Scientist: The target is a PadR family transcriptional regulator from Eubacteriales.

Target sequence: MAEEIKEKKCACKGGNLDRFIQPIILLILAEEADTGYGVFKKMGEFSMFRESRPDATGVYRYLRIMEQRELLEQFESREAENKYKMKYRITKEGRECLANWKVTLTAYADAISELVGRMEEKEAKGYQL

Starting minibinder sequence: MTEEDKEILSLLRELASLADDEDDSEVYRDMAADLKDAADEYGYEEVYEPYREIIERMKRRNQ

The two are predicted to dock like this:
């Protein structure tokens, strides 16, 4: 299991996306409260995960950790008469964390753009990459 | 619900009872509780497909 995960998550082939799981969960739940399965399903709609979807067990672990850290809270949602689902919703603390993530991810995007730009400059000058 | 779907739910409940700590036990219980309702809403094949790999892995380990 750990060995199989390592083989599938080579960084140069697009692995190592775990750092984006928390801000994506916060973003999903900022829009609408949902079950753990609902969050897992919506994460797969992000382009970075279309070919390398996060493990469902891992997503549920993130949700529990984030709830324990008070970024999320669980509540019983009434779906119909005598039918209830346990859902997560984002807290005030979670919204603050999401705002901080926007700043952090913006800096990441700028840094990545610079790195790619340097690679493109090397190719334009005839270096093999 | 197919027999494979019942097996997935049974495995998740078994994993919850055998988990090394209470946090992992809670994870498996949460997954089991969600899967039935999700399968009723989205269809059994779509919802259970991601878990079939977990089941196959567990079966190989127990060979």
């Amino acid at each position: 299991m750990a060995e199989e995960i390592k083989e599938k998550k080579c960084a140069c082939k697009g692995g190592n996306l775990d750092r984006f799981i928390q801000p994506i969960i916060l973003l999903i739940l900022a829009e609408e409260a949902d079950t753990g399965y609902g969050v897992f399903k919506k994460m797969g709609e992000f382009s970075m995960f279309r070919e390398s979807r996060p493990d469902a067990t891992g997503v549920y672990r993130y949700l529990r950790i984030m709830e324990q850290r008070e970024l999320l809270e669980q509540f019983e949602s009434r779906e119909a008469e005598n039918k209830y689902k346990m859902k997560y919703r984002i807290t005030k603390e979670g919204r603050e964390c999401l705002a901080n993530w926007k700043v952090t991810l913006t800096a990441y995007a700028d840094a990545i753009s610079e790195l790619v730009g340097r690679m493109e400059e090397k190719e334009a000058k005839g270096y093999q990459l | 619900m197919t027999e494979e779907d019942k097996e997935i739910l049974s495995l998740l409940r078994e994993l919850a009872s055998l988990a090394d700590d209470e946090d992992d036990s809670e994870v498996y219980r949460d997954m089991a509780a969600d899967l039935k309702d999700a399968a009723d809403e989205y269809g059994y094949e779509e919802v259970y497909e991601p878990y079939r790999e977990i089941i196959e892995r567990m079966k190989r380990r127990n060979q």

Colleague: All structures and outcomes here are computed rather than measured, with each substitution's effect inferred from a model of the complex.

Scientist: What happens with D24→L/Y28→F/E41→D/R57→K in the binder?

Colleague: This variant is expected to enhance affinity greatly, and it becomes the current lead. In the binder's second helix, D24 had a salt bridge to target R61. L24 only grazes that arginine and target T57, but binder D21 takes up the bridge. F28 stays at the fringe near T57, and D41 keeps the glutamate's pairing with target K85. In the third helix, K57 reaches target D55, where the arginine had no lasting partner. Binder V27 also shifts from target R64 toward T57, and binder Y51 from target A56 to Y37. The gain can't be assigned to any one substitution.

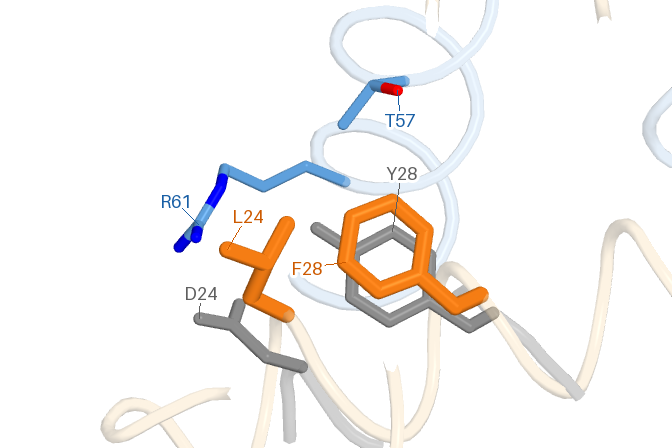
D24→L and Y28→F are shown near target T57 and R61, with old side chains in gray, new ones in orange and target residues in blue. Here and below, any dashes link polar atoms that lie close in one sampled model; the description keeps to bonds found in a majority of the models.

Scientist: What about M31→F on that lead?

Colleague: It is expected to reduce affinity sharply. M31, in the second helix, rests against target Y60. With phenylalanine the model can't place the binder reliably, so there are no new contacts to interpret. The rigid ring may be hard to accommodate in this version of the binder.

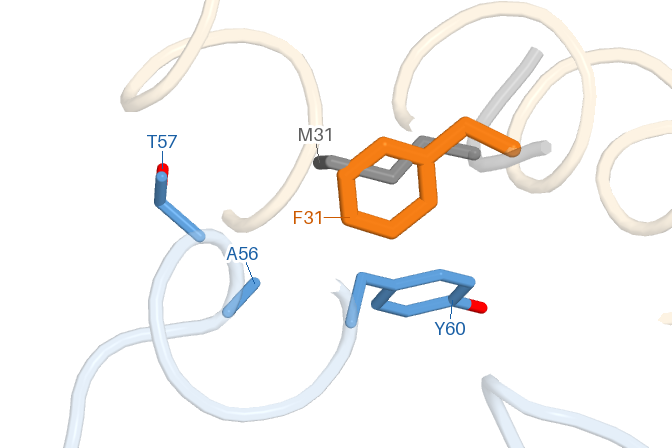
M31→F is shown with target A56, T57 and Y60.

Scientist: And D40→E, further along that helix?

Colleague: A large reduction in affinity is expected. D40 has no persistent partner on the target, whereas the longer glutamate forms a salt bridge with target K83. That looks favorable, so the contacts don't explain the loss.

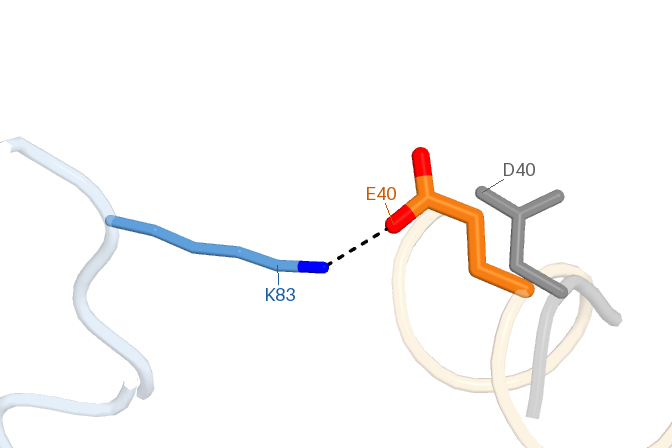
D40→E is shown with target K83.

Scientist: How does K57→R/K59→R fare?

Colleague: This pair is expected to reduce affinity considerably. Both sit in the binder's third helix and keep their positive charge. R57 pairs with target D55 just as K57 does, and position 59 doesn't engage the target with either residue. The contacts offer no cause, and the lysines stay.

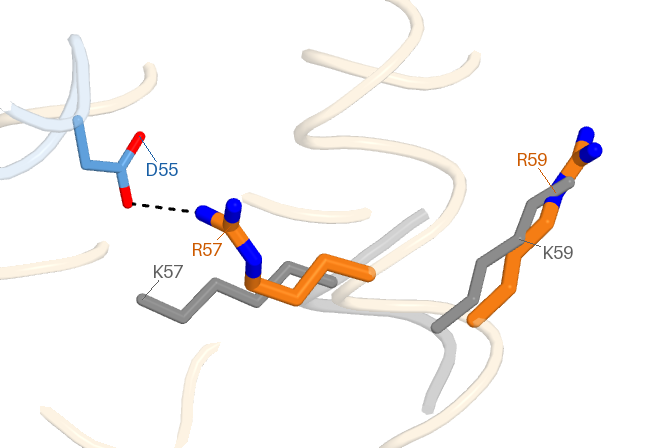
K57→R and K59→R are shown with target D55.

Scientist: What does M31→L do?

Colleague: Leucine is expected to reduce affinity a great deal. The methionine's contact with target Y60 gives way to an uncertain binding arrangement. Leucine is similarly hydrophobic but branched and less flexible, so the difficulty may be shape.

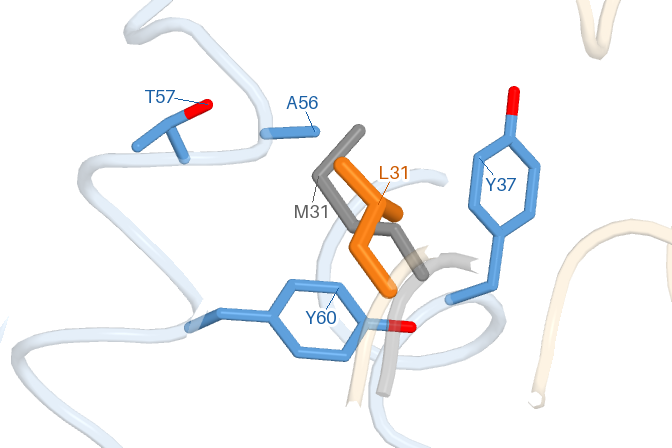
M31→L is shown with target Y37, A56, T57 and Y60.

Scientist: Suppose the substitutions are L24→I/A38→L/V47→N/Y51→Q.

Colleague: Expected affinity is much reduced, and the model finds no dependable placement. In the current lead, L24 is peripheral, but binder A38, V47 and Y51 all lie against target Y37, from the second and third helices. Enlarging the alanine and putting polar amides at the other two positions plausibly spoils the fit around that ring, though their effects can't be separated.

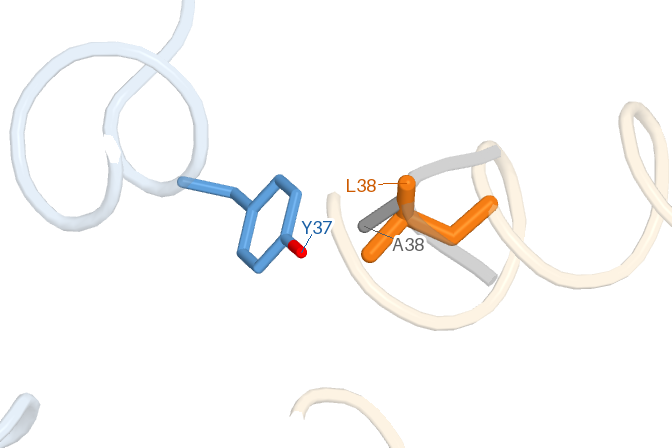
A38→L is shown with target Y37.

Scientist: What comes of E26→G/P50→D?

Colleague: The pair is expected to enhance affinity, and both substitutions enter the current lead. E26, in the second helix, lay against target R64 and formed a salt bridge with it, while glycine hardly reaches it. P50, in the third helix, touched target F40. D50 keeps that contact, adds packing and a hydrogen bond with target Y37, and forms salt bridges with target K41 and R53. A carboxylate suits this patch of hydroxyl and basic groups, so D50 is the likelier contributor, though neither substitution is tested alone.

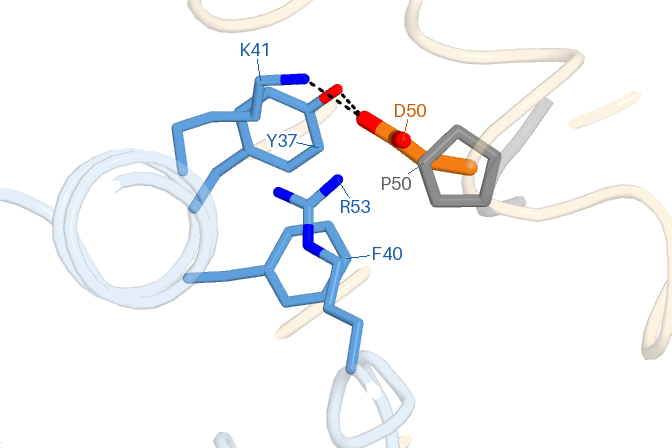
P50→D is shown with target Y37, F40, K41 and R53.

Scientist: From there, what about L24→H/V27→T/A38→M/D41→E?

Colleague: Together they are expected to reduce affinity steeply. All are in the second helix. H24 loses the leucine's faint contacts with target T57 and R61. V27 sits against target T57, Y60, R61 and R64, but the more polar threonine retains only T57 and Y60. M38 extends beyond target Y37 to T35 and K85, and E41 preserves the K85 salt bridge. Meanwhile, binder D34 loses its hydrogen bond to the backbone of target G36. Poorer packing at 27 or crowding at 38 could each contribute.

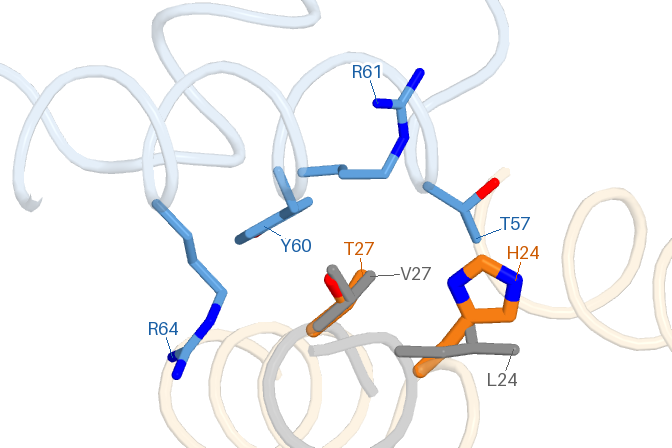
V27→T and L24→H are shown with target T57, Y60, R61 and R64.

Scientist: And V27→Q by itself?

Colleague: That is expected to reduce affinity. Glutamine still touches target Y60 and R61 but loses the valine's contacts with T57 and R64. A compact nonpolar side chain seems better suited to nestling between the tyrosine ring and the carbon portions of its neighbors.

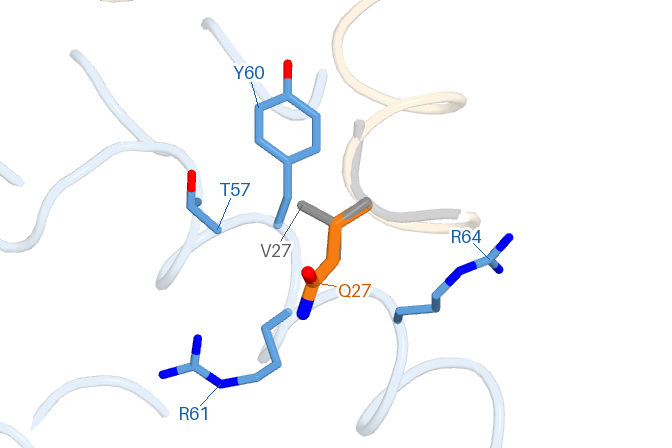
V27→Q is shown with target T57, Y60, R61 and R64.

Scientist: How about D21→Y/M31→L?

Colleague: Here the expectation is reduced affinity. D21, in a binder loop, pairs with target R61, and the uncharged tyrosine makes no lasting contact in its place. L31 lies against target Y60, as methionine does. Salt bridges appear between binder D40 and target K83, and between binder R61 and target D55, but don't compensate. Losing the D21 bridge may matter, though leucine at 31 was also unfavorable alone in the earlier lead.

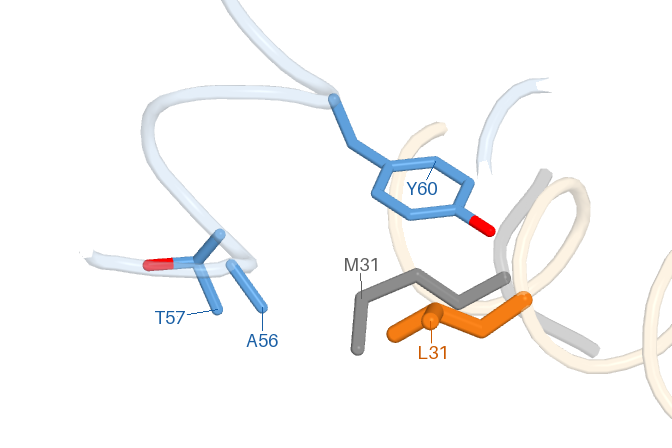
M31→L is shown with target A56, T57 and Y60.

Scientist: What does M31→F do now that the lead carries G26 and D50?

Colleague: In this background it is expected to enhance affinity, and F31 joins the current lead. Where methionine touched only target Y60, the ring also covers A56 and T57, plausibly filling that surface more fully. The same substitution was strongly unfavorable before E26→G/P50→D, so its effect depends on the rest of the binder. Perhaps D50 anchors the complex in a way that accommodates the ring.

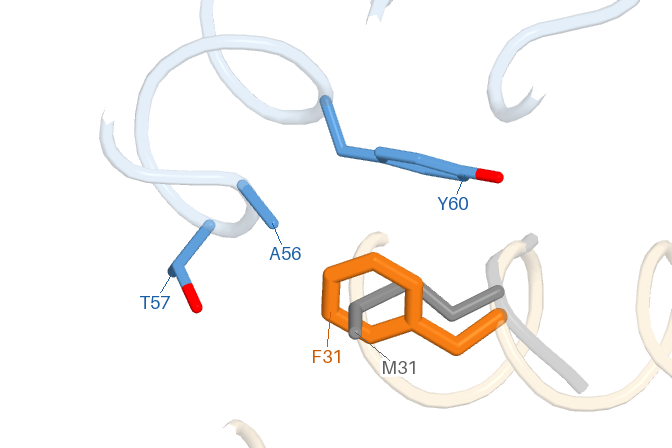
M31→F is shown with target A56, T57 and Y60.

Scientist: What is the outcome of V27→L/D30→N/D34→E/V47→L?

Colleague: The set is expected to reduce affinity severely, leaving the binder's position unresolved. In the current lead, binder V27, D30 and D34 line up along target Y60. D30 also pairs with target R64, and D34 hydrogen-bonds to Y60 and the backbone of target Y37, whose side chain meets binder V47. Asparagine removes a charge, and the other substitutions each add a carbon. These look conservative, but a close-fitting surface may have little room for them.

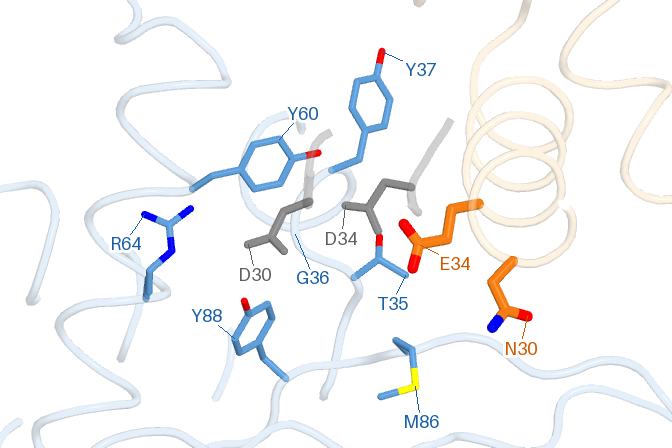
D34→E and D30→N are shown with target T35, G36, Y37, Y60, R64, M86 and Y88.

Scientist: What about S25→G/D40→E?

Colleague: Affinity is expected to be reduced. Position 25 has no regular target partner before or after, and E40 turns a marginal contact with target K83 into a salt bridge. The backbone of binder G26 gains a hydrogen bond to target R64, but binder D21 loses its bridge to target R61, and binder D23 its hydrogen bond to target Q68. Adjacent glycines may loosen the start of the second helix, although E40 alone was already unfavorable in an earlier lead.

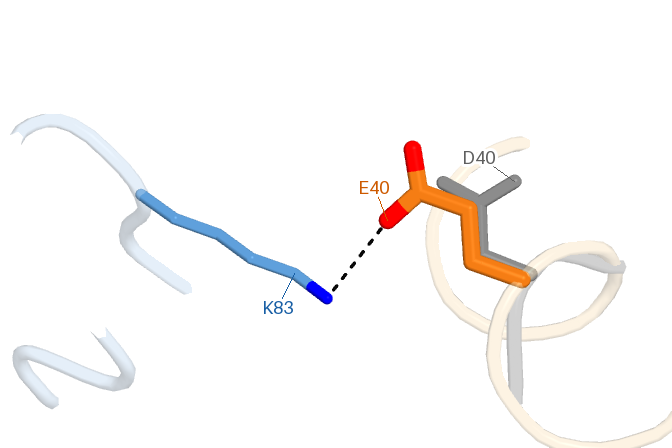
D40→E is shown with target K83.

Scientist: And D34→S/A38→E/Y42→S/D50→E?

Colleague: This combination is expected to reduce affinity heavily, and no trustworthy complex emerges. Each original residue contacts target Y37: D34 through its backbone, A38 and Y42 by packing, and D50 by packing and a hydrogen bond. Y42 and D50 also engage target K41. The serines may be too short to substitute, E38 puts a charge against the ring, and E50 extends a well-placed carboxylate. Any of these could be responsible.

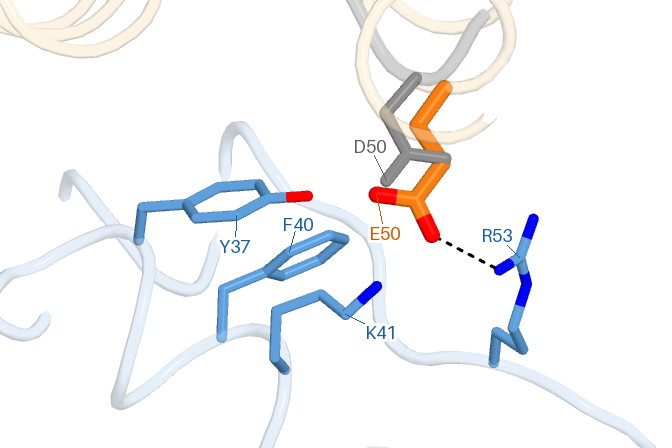
D50→E is shown with target Y37, F40, K41 and R53.

Scientist: How does F31→D/E46→L turn out?

Colleague: A major reduction in affinity is expected, with the docking left uncertain. Aspartate replaces the ring covering target A56, T57 and Y60 with a small charged group. Leucine, in the third helix, can't reproduce the salt bridge from E46 to target K41. Both seem chemically mismatched to their surroundings, though their shares of the loss are unknown.

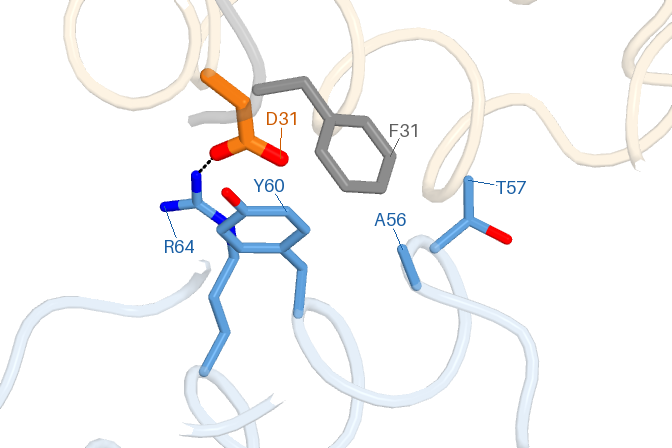
F31→D is shown with target A56, T57, Y60 and R64.

Scientist: What happens with L9→Q/D40→E?

Colleague: The variant is expected to reduce affinity. Position 9, in the first helix, doesn't engage the target with either residue, so any effect there is probably indirect. E40 again bridges to target K83, which D40 only skims, and binder D34 gains packing with target Y37. However, binder D21, D23 and V27 lose their contacts with target R61, Q68 and T57, respectively. The D21 and D23 losses also came with S25→G/D40→E, hinting that reaching K83 may shift the far end of the second helix.

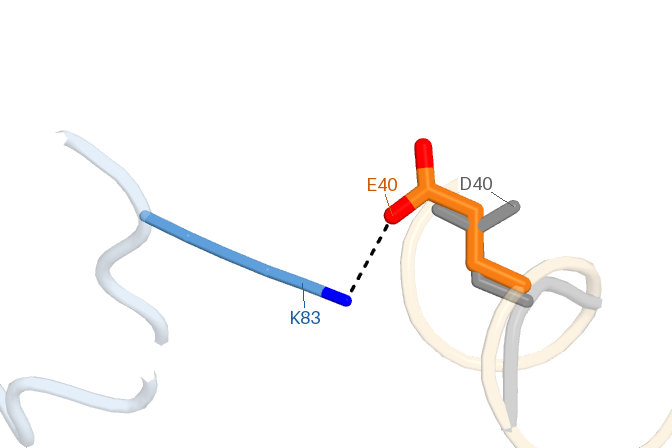
D40→E is shown with target K83.

Scientist: Which design is best overall?

Colleague: The one carrying D24→L/E26→G/Y28→F/M31→F/E41→D/P50→D/R57→K. Its interface is confidently modelled, and it is expected to have greatly enhanced affinity over the starting design.

Final sequence: MTEEDKEILSLLRELASLADDEDLSGVFRDFAADLKDAADDYGYEEVYEDYREIIEKMKRRNQ

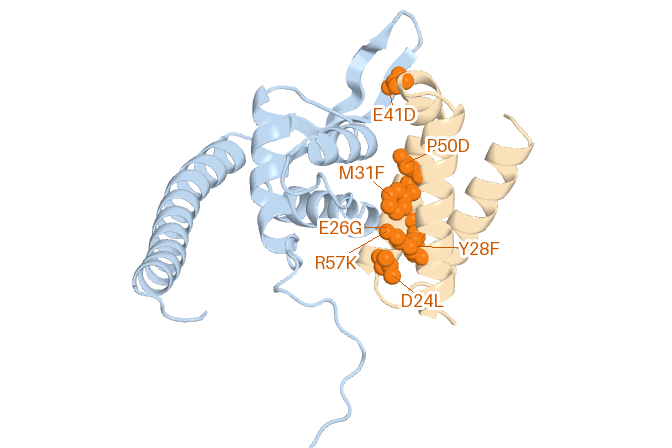
The whole final complex is shown with the target in pale blue, the binder in pale orange and side chains that differ from the start as orange spheres.

Scientist: What does this target want from a binder?

Colleague: The predictions favor close packing around target Y60 and Y37, bordered by acidic groups. Near Y60, that means a compact valine at binder position 27 and, once G26 and D50 are present, phenylalanine at 31. Around Y37, the favored design keeps small A38, nonpolar V47 and aromatic Y42 and Y51, with D34 hydrogen-bonding to the backbone of Y37 and to Y60.

Among the acids, binder D21 meets target R61, D23 meets Q68, D30 meets R64 and D41 meets K85. Binder E46 and D50 share target K41, while D50 and E53 share target R53. Support for most of these positions comes from modelled contacts and grouped substitutions, so their individual importance is uncertain.

The predictions argue against polar residues at 27, leucine or aspartate at 31, and changing several residues around either tyrosine at once. They also disfavor glutamate at 40, whose salt bridge to target K83 comes with lower expected affinity in every variant that carries it.